# Mutating a nanobody against a bacterial UPF0102 protein

An arginine at the end of a helix marks one edge of the binding site on the bacterial UPF0102 protein A3G24_03390. Beside it lie the helix's hydrophobic face, a proline-rich loop and a strand.

Target sequence: MNRRGEAAESLAAAFLQARGLTVTERNYRCRFGEIDIVARDGATLVFVEVRRRKSDAFGGPAESITAAKRAKIIRAARHYLSRRRSAPPCRFDAVLIHGEPPRIEWIRNAFGE

Starting nanobody: QVQLQESGGGLVQAGSSLRLACAATGSISIIILYGWYRQAPGKQRGMVAIIILFGPGKYADSVKGRFTISRDNAKNTVYLQMNSLKPEDTATYYCHASAVYRGSPPNSDYQYWGQGTQVTVSS

Predicted starting complex, target first:
Amino acid sequence: MNRRGEAAESLAAAFLQARGLTVTERNYRCRFGEIDIVARDGATLVFVEVRRRKSDAFGGPAESITAAKRAKIIRAARHYLSRRRSAPPCRFDAVLIHGEPPRIEWIRNAFGE
Amino acid sequence: QVQLQESGGGLVQAGSSLRLACAATGSISIIILYGWYRQAPGKQRGMVAIIILFGPGKYADSVKGRFTISRDNAKNTVYLQMNSLKPEDTATYYCHASAVYRGSPPNSDYQYWGQGTQVTVSS
Repeated sequence: MNRRGEAAESLAAAFLQARGLTVTERNYRCRFGEIDIVARDGATLVFVEVRRRKSDAFGGPAESITAAKRAKIIRAARHYLSRRRSAPPCRFDAVLIHGEPPRIEWIRNAFGE
Repeated sequence: QVQLQESGGGLVQAGSSLRLACAATGSISIIILYGWYRQAPGKQRGMVAIIILFGPGKYADSVKGRFTISRDNAKNTVYLQMNSLKPEDTATYYCHASAVYRGSPPNSDYQYWGQGTQVTVSS
């Protein structure tokens, strides 16, 4: 993870915390893929993909998460859940960051299985 | 609403130090990021330094090692310590903040700017 990706993830985490979520884990990695942020929204477990516009300036915001990328995130989430006692309600969100100064857009339920 | 007030600018000799401060006041909100930007006459406004709540500071290459951004959350204030000042640092310095309000949409942050404070560095 380069310094821009690390700063973007830190900003996303600060935003989600300010919106009342509890960030429980960052940069979860397994053989199937990776999850940028794992958070809780009450009883709901939230898997968050952080996207920075500069690396994706031509592709646009949330609708640009590819099917292949979504599949990897879902598999990583399944692996994350397999290590827990139970499977709580969960969802997949995106946090989009673009511009200078950085502007933030949070998309709840950005994708699913 | 958040209001930002800069202070600490002035005219100094090259090699000197200055400390800018920016106090945030107004409606209850969480400032998740502060930034210092600068604009010299005829130039575009550019990032100098930013600091993320619970995160690292980030600096423009031209100021690394000379400038330090810090925040005091109890006072809702961000600082820019400017050491080894050069004539090229002459500009209007603007405070920027990204704020989040609890309990309500939207799903984005709010952006605020201060009025600016002049820093002039003579040779």

All structures and binding outcomes here were estimated by computation, and none was measured. Numbering is sequential along each chain, not by an antibody scheme, and residues belong to the binder unless labelled as the target's.

Initially, Ile30, Ile32 and Leu33 of CDR1 and Ile52 of CDR2 covered the target helix. CDR3 bridged helix and strand, while framework residues met the loop. Each mutant was compared with the parent sequence, the best design up to that point, and its mutations were carried forward only if it came out ahead.

## Mutant 1

Leu53Phe and Ser108Asn left predicted affinity about the same. In CDR2, Phe53 settled against target Ala14, while Asn108 in CDR3 hydrogen-bonded to target Arg19 and Ile104. These added contacts brought no net benefit.

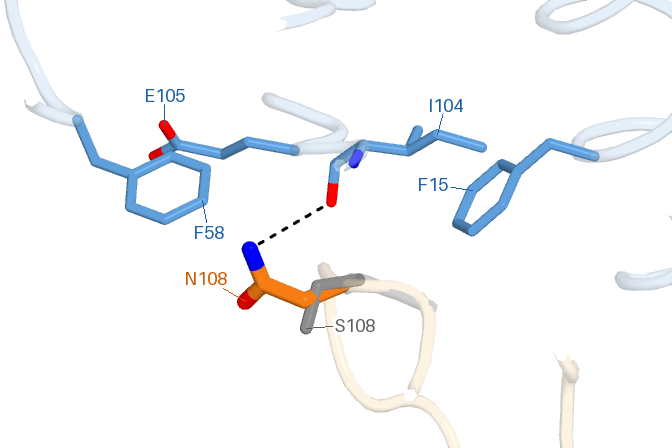
Ser108Asn is shown with the old side chain gray, the new one orange, and target Phe15, Phe58, Ile104 and Glu105 blue. The close-ups each come from a single predicted structure, whose polar contacts are dashed; only those that persist from model to model count as bonds in the text.

## Mutant 2

With Ile32Leu, Tyr101Pro and Ser108Leu, predicted affinity was lower. Leu32 kept target Ala14 and Phe15 but lost target Leu11, and Pro101 lacked the tyrosine's backbone hydrogen bond to target Arg19. Proline restricts the backbone and may have reshaped CDR3, where Val100 also left target Ala18.

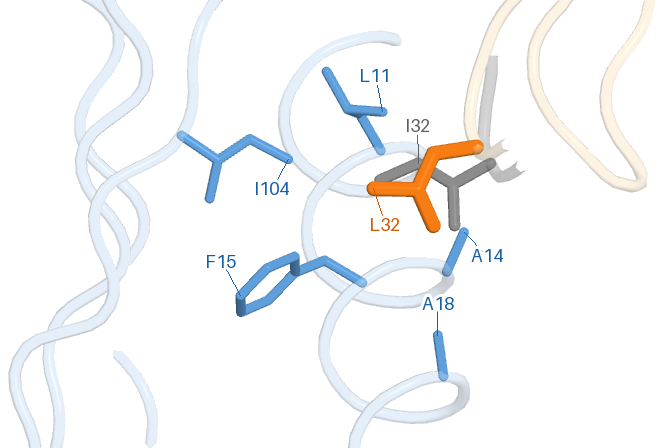
Ile32Leu is shown with target Leu11, Ala14 and Phe15.

## Mutant 3

Ile52Tyr, Pro56Ser and Ser104Gln came out far behind in the prediction. Ile52 had fitted against target Ala7, Ser10 and Leu11, whereas tyrosine reached only the last. Contacts at the other two positions were unchanged, suggesting that the ring fitted this stretch of helix poorly.

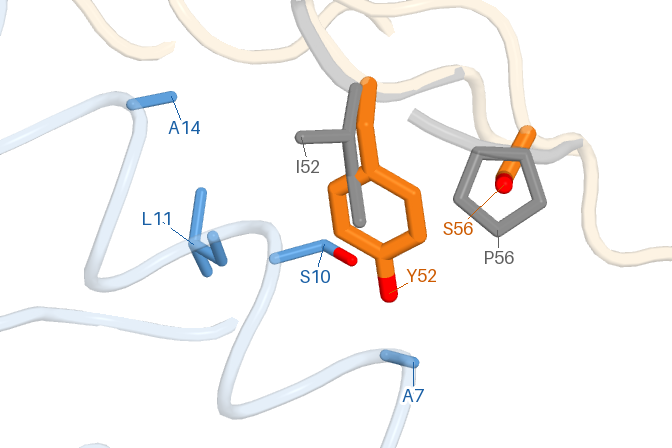
Ile52Tyr and Pro56Ser appear with target Ala7, Ser10, Leu11 and Ala14.

## Mutant 4

Phe54Gly, Arg102Ile and Asp109Ser decreased predicted affinity. In CDR3, Ser109 added contacts with target Phe15 and Ile104, although Gln111 lost its hydrogen bond to target Pro102. Phe54 and Arg102 had made little contact, so the interface offered no clear explanation.

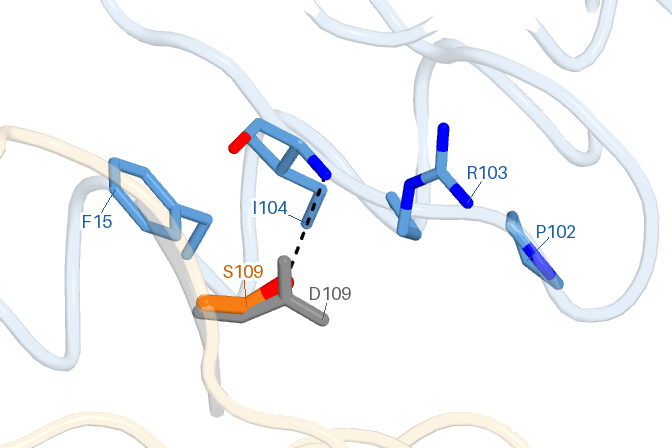
Asp109Ser is drawn with target Phe15, Pro102 and Ile104.

## Mutant 5

Lys58Tyr and Ser108Thr increased predicted affinity, and both entered the parent sequence. Lys58 in CDR2 had held a positive charge near target Arg4; tyrosine removed that probable repulsion and rested on target Ala7. Thr108 hydrogen-bonded to the backbone of target Ile104, which serine had only grazed. Either mutation could have contributed.

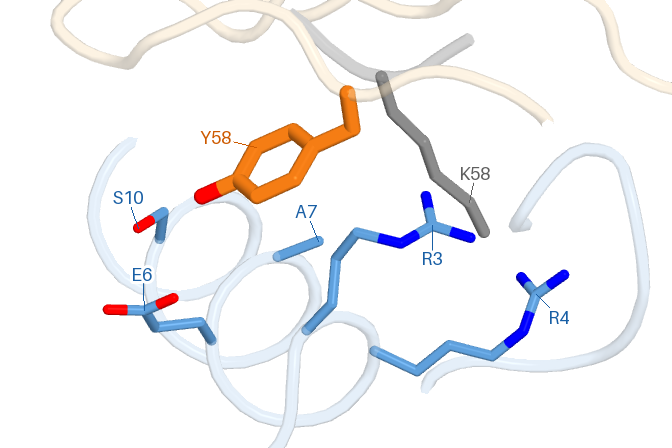
Lys58Tyr appears with target Arg3, Arg4 and Ala7.

## Mutant 6

Leu33Val, Pro106Leu and Asp109Gln came out behind in the prediction. Val33 still met target Leu11, while Leu106 exchanged a backbone bond to target Arg19 for contact with target Trp106 and Arg108. Around the longer Gln109, hydrogen bonds from Asn107, Thr108 and Gln111 to the target backbone disappeared, suggesting that CDR3 had shifted.

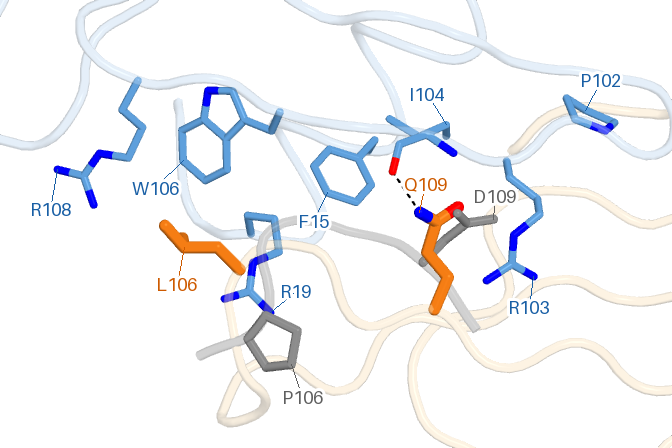
Asp109Gln and Pro106Leu are shown with target Arg19, Ile104 and Trp106.

## Mutant 7

For Ile30Lys, Thr108Val and Asp109Tyr, predicted affinity was lower. Lys30 lost contact with target Ala18, and Val108, lacking a hydroxyl, lost the bond to target Ile104. Tyr109 lay against target Arg103 and Ile104, but Asn107 parted from target Trp106, perhaps because the ring displaced the loop.

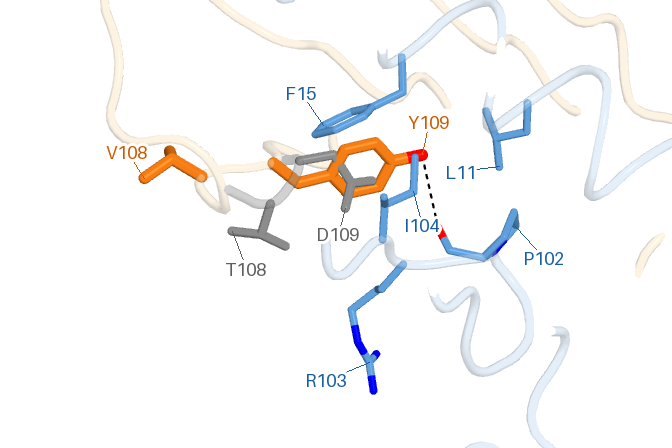
Asp109Tyr and Thr108Val appear with target Phe15, Arg103 and Ile104.

## Mutant 8

Leu53Arg and Ser104Asp finished about level in the prediction. Arg53, like leucine, only brushed target Ala14. Asp104 lost the backbone bond to target Arg19 and Thr108 its bond to target Ile104, while Pro105 gained contact with that arginine, possibly compensating.

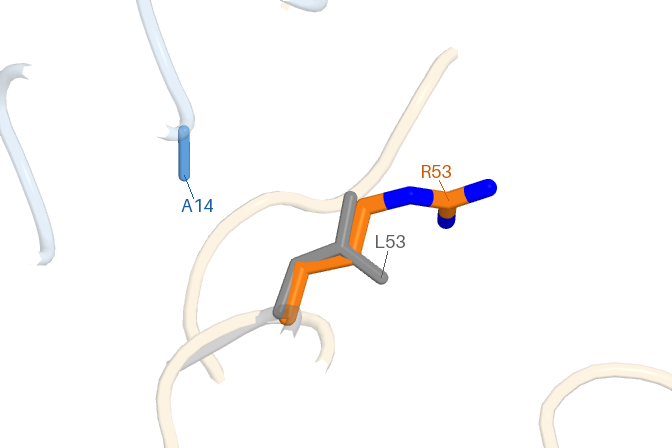
Leu53Arg is drawn with target Ala14.

## Mutant 9

Phe54Trp, His96Ala and Thr108Arg sharply decreased predicted affinity. The complex could not be modelled reliably, so the new contacts were unknown. In the parent sequence, Phe54 had skimmed target Gln17, His96 had rested on target Pro101, and Thr108 had bonded to target Ile104. Lost packing and added bulk were both plausible causes.

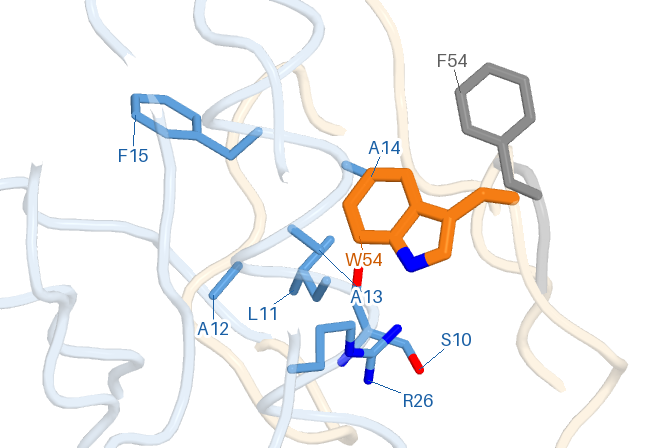
Phe54Trp is overlaid on the parent's pose, with target Ser10 through Phe15 and Arg26.

## Mutant 10

After Tyr59Phe and Tyr101Phe, predicted affinity was essentially unchanged. Position 101 bonded to target Arg19 through its backbone, so that contact needed no hydroxyl. Phe59 gained a backbone bond to target Arg3 without evident benefit.

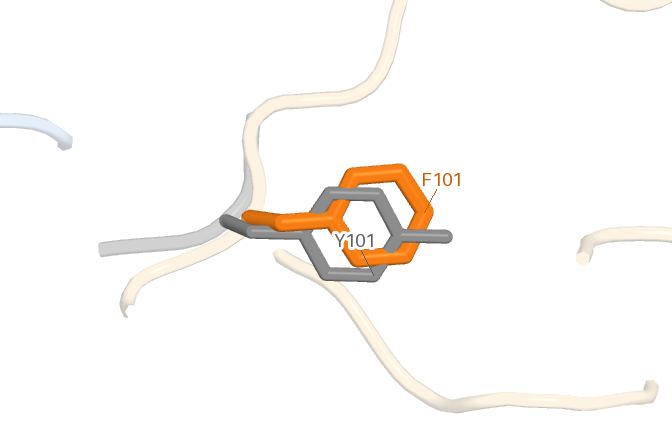
Tyr101Phe is shown with no target residue close enough to draw.

## Mutant 11

Leu33Ile and Asp109Ile gave a much lower predicted affinity. Ile33 kept target Leu11 and added target Pro102. Ile109 pressed against target Phe15 and Ile104 without aspartate's hydrogen bond, and Asn107 and Thr108 lost their bonds to the strand. The extra hydrophobic contact apparently came at the expense of the loop's alignment.

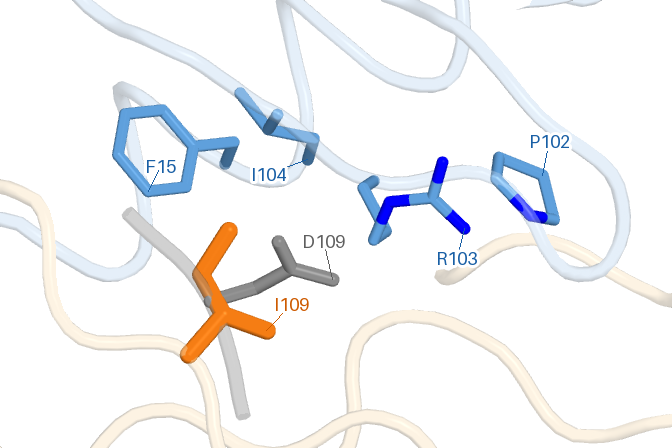
Asp109Ile appears with target Phe15, Arg103 and Ile104.

## Mutant 12

With Ile52Ala and Tyr58Arg, predicted affinity decreased. Ala52 lost target Ala7 and Ser10 and scarcely reached target Leu11, probably leaving the helix poorly covered. Arg58 still met target Ala7 but returned positive charge to an arginine-rich neighbourhood.

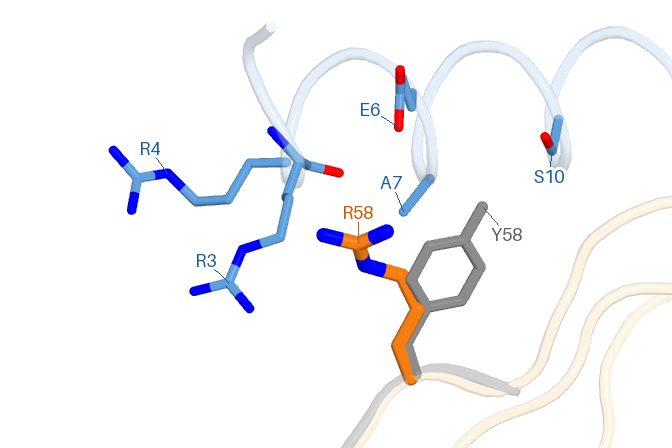
Tyr58Arg is shown with target Arg3, Arg4 and Ala7.

## Mutant 13

Ile52Leu, Asn107Phe and Gln111Phe fell behind in the prediction. The differently branched Leu52 lost target Ala7. Phe107 preserved the backbone pairing with target Trp106, while Phe111 traded a hydrogen bond for packing along target Pro101 to Arg103. The added aromatic surface seemingly did not repay those losses.

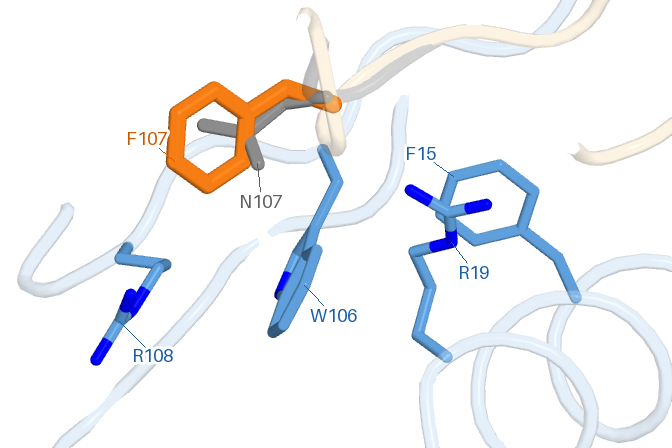
Asn107Phe is drawn with target Trp106 and Arg108.

## Mutant 14

Ala99Val, Pro106Ser and Asp109Ala came out ahead in the prediction, and all three joined the parent sequence. Val99 made no lasting target contact, and Ser106 kept the backbone bond to target Arg19. Ala109 gave up aspartate's hydrogen bond and only brushed target Phe15 and Ile104, while Leu33 gained target Pro102. CDR3 may have settled more comfortably, but the contacts did not clearly explain the gain.

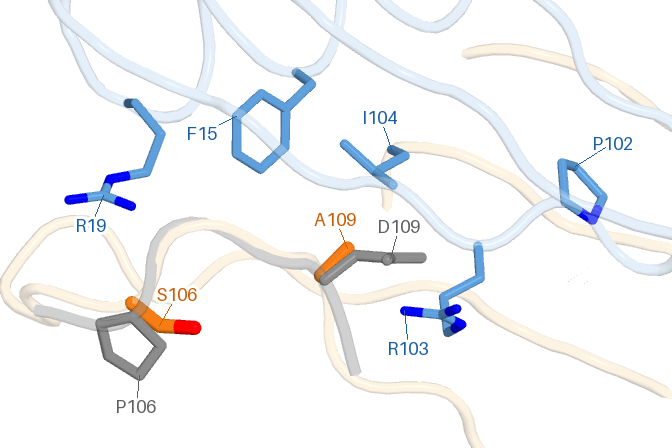
Asp109Ala and Pro106Ser appear with target Phe15, Arg19 and Ile104.

## Mutant 15

For Leu53Thr and Ala109Lys, predicted affinity was far lower. Position 53 remained peripheral, but Lys109 lay against target Arg103 and Ile104. Ser106 lost its bond to target Arg19, and Asn107 its backbone pairing with target Trp106. A long, positive side chain beside an arginine may have pushed the loop out of place.

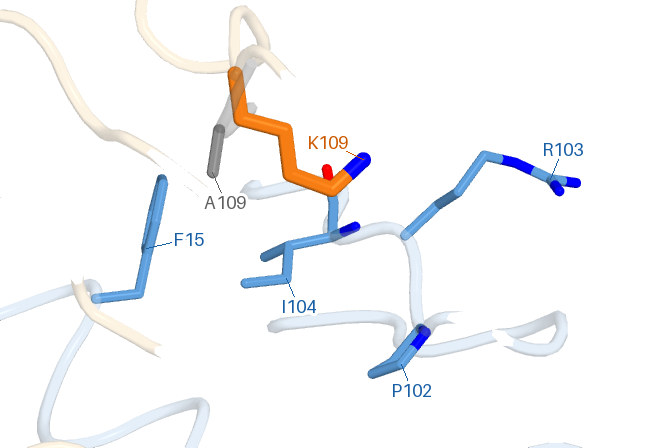
Ala109Lys is shown with target Pro102, Arg103 and Ile104.

## Mutant 16

Pro105Ser and Thr108Ser made little difference to predicted affinity. Position 105 still only grazed target Arg19, and Ser108, which also has a hydroxyl, kept the bond to target Ile104. This tolerated reversal suggested that Lys58Tyr had mattered more in mutant 5, although the background differed.

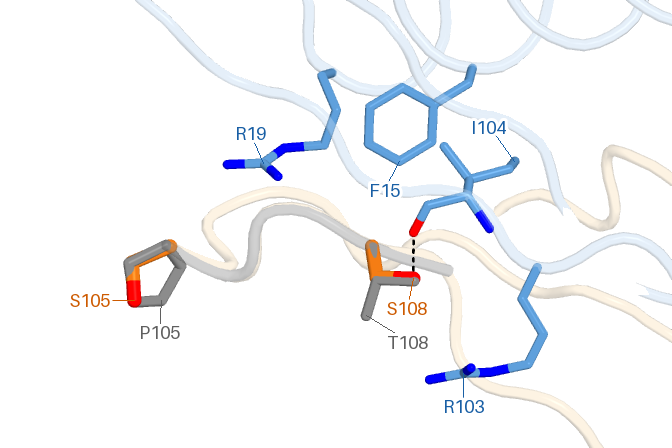
Thr108Ser and Pro105Ser are drawn with target Arg19 and Ile104.

## Mutant 17

With Arg102Gln and Ser104Tyr, predicted affinity held roughly steady. Gln102 gained a hydrogen bond to the backbone of target Ala18, and Tyr104 kept its backbone bond to target Arg19. As in mutant 16, Asn107 lost a side-chain bond to target Trp106 at no apparent cost.

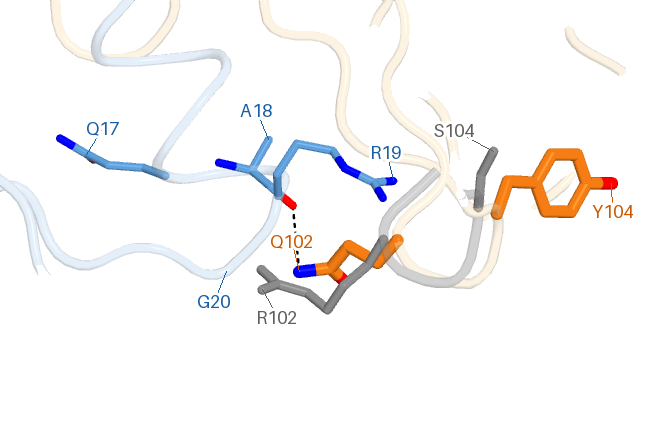
Arg102Gln and Ser104Tyr appear with target Gln17 through Gly20.

## Mutant 18

Leu33Gly, Tyr58Glu and Ala109Asn lowered predicted affinity. Glycine left no side chain to meet target Leu11 and Pro102, and Glu58 gave up target Ala7 while hardly reaching target Arg3. Asn109 bonded to the backbone of target Pro102 and Ile104, apparently too little to offset the lost packing.

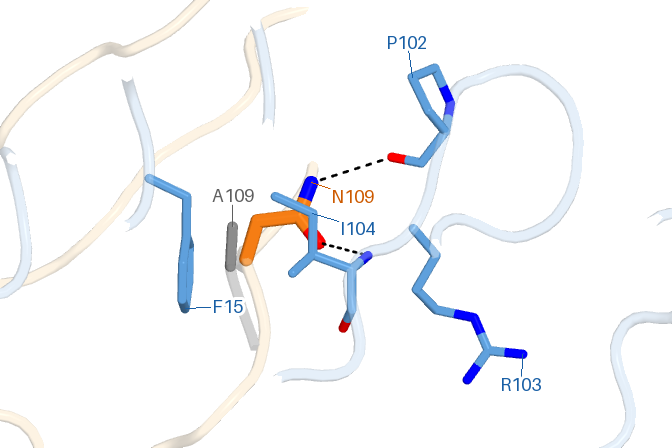
Ala109Asn is shown with target Phe15, Pro102 and Ile104.

## The final design and what the target favors

Mutant 14 was the best design overall, with higher predicted affinity than the start. It carried Lys58Tyr, Ala99Val, Pro106Ser, Ser108Thr and Asp109Ala.

Final sequence: QVQLQESGGGLVQAGSSLRLACAATGSISIIILYGWYRQAPGKQRGMVAIIILFGPGYYADSVKGRFTISRDNAKNTVYLQMNSLKPEDTATYYCHASVVYRGSPSNTAYQYWGQGTQVTVSS

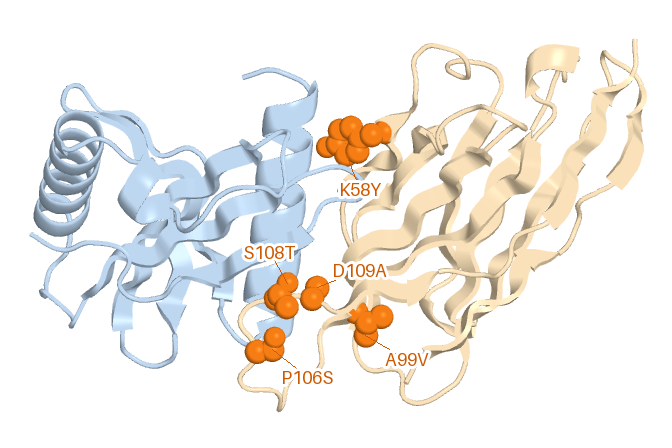
The final complex is shown with the target pale blue, the binder pale orange, and side chains that differ from the start as orange spheres.

Because every mutant combined mutations, preferences at single positions remained inferences. Against the target helix, the predictions favored aliphatic side chains: Ile30, Ile32, Leu33, Val100 and Ile52, where larger, smaller and differently branched replacements all accompanied losses. At position 58 they favored neutral tyrosine over charged residues. Tyr37, Met47, His96 and Trp113 covered target Glu100 and Pro101.

Along the target strand, the predictions favored backbone pairing at position 107, a small hydroxyl-bearing residue at 108 and alanine at 109. Target Arg19 was hydrogen-bonded by the CDR3 backbone, and side chains at binder positions 101 to 105 tolerated several substitutions. The changes to avoid were lost packing on the helix, positive charge near target Arg4, and bulk at position 109, where glutamine, tyrosine, isoleucine and lysine each coincided with broken backbone pairing to target Trp106 and lower predicted affinity.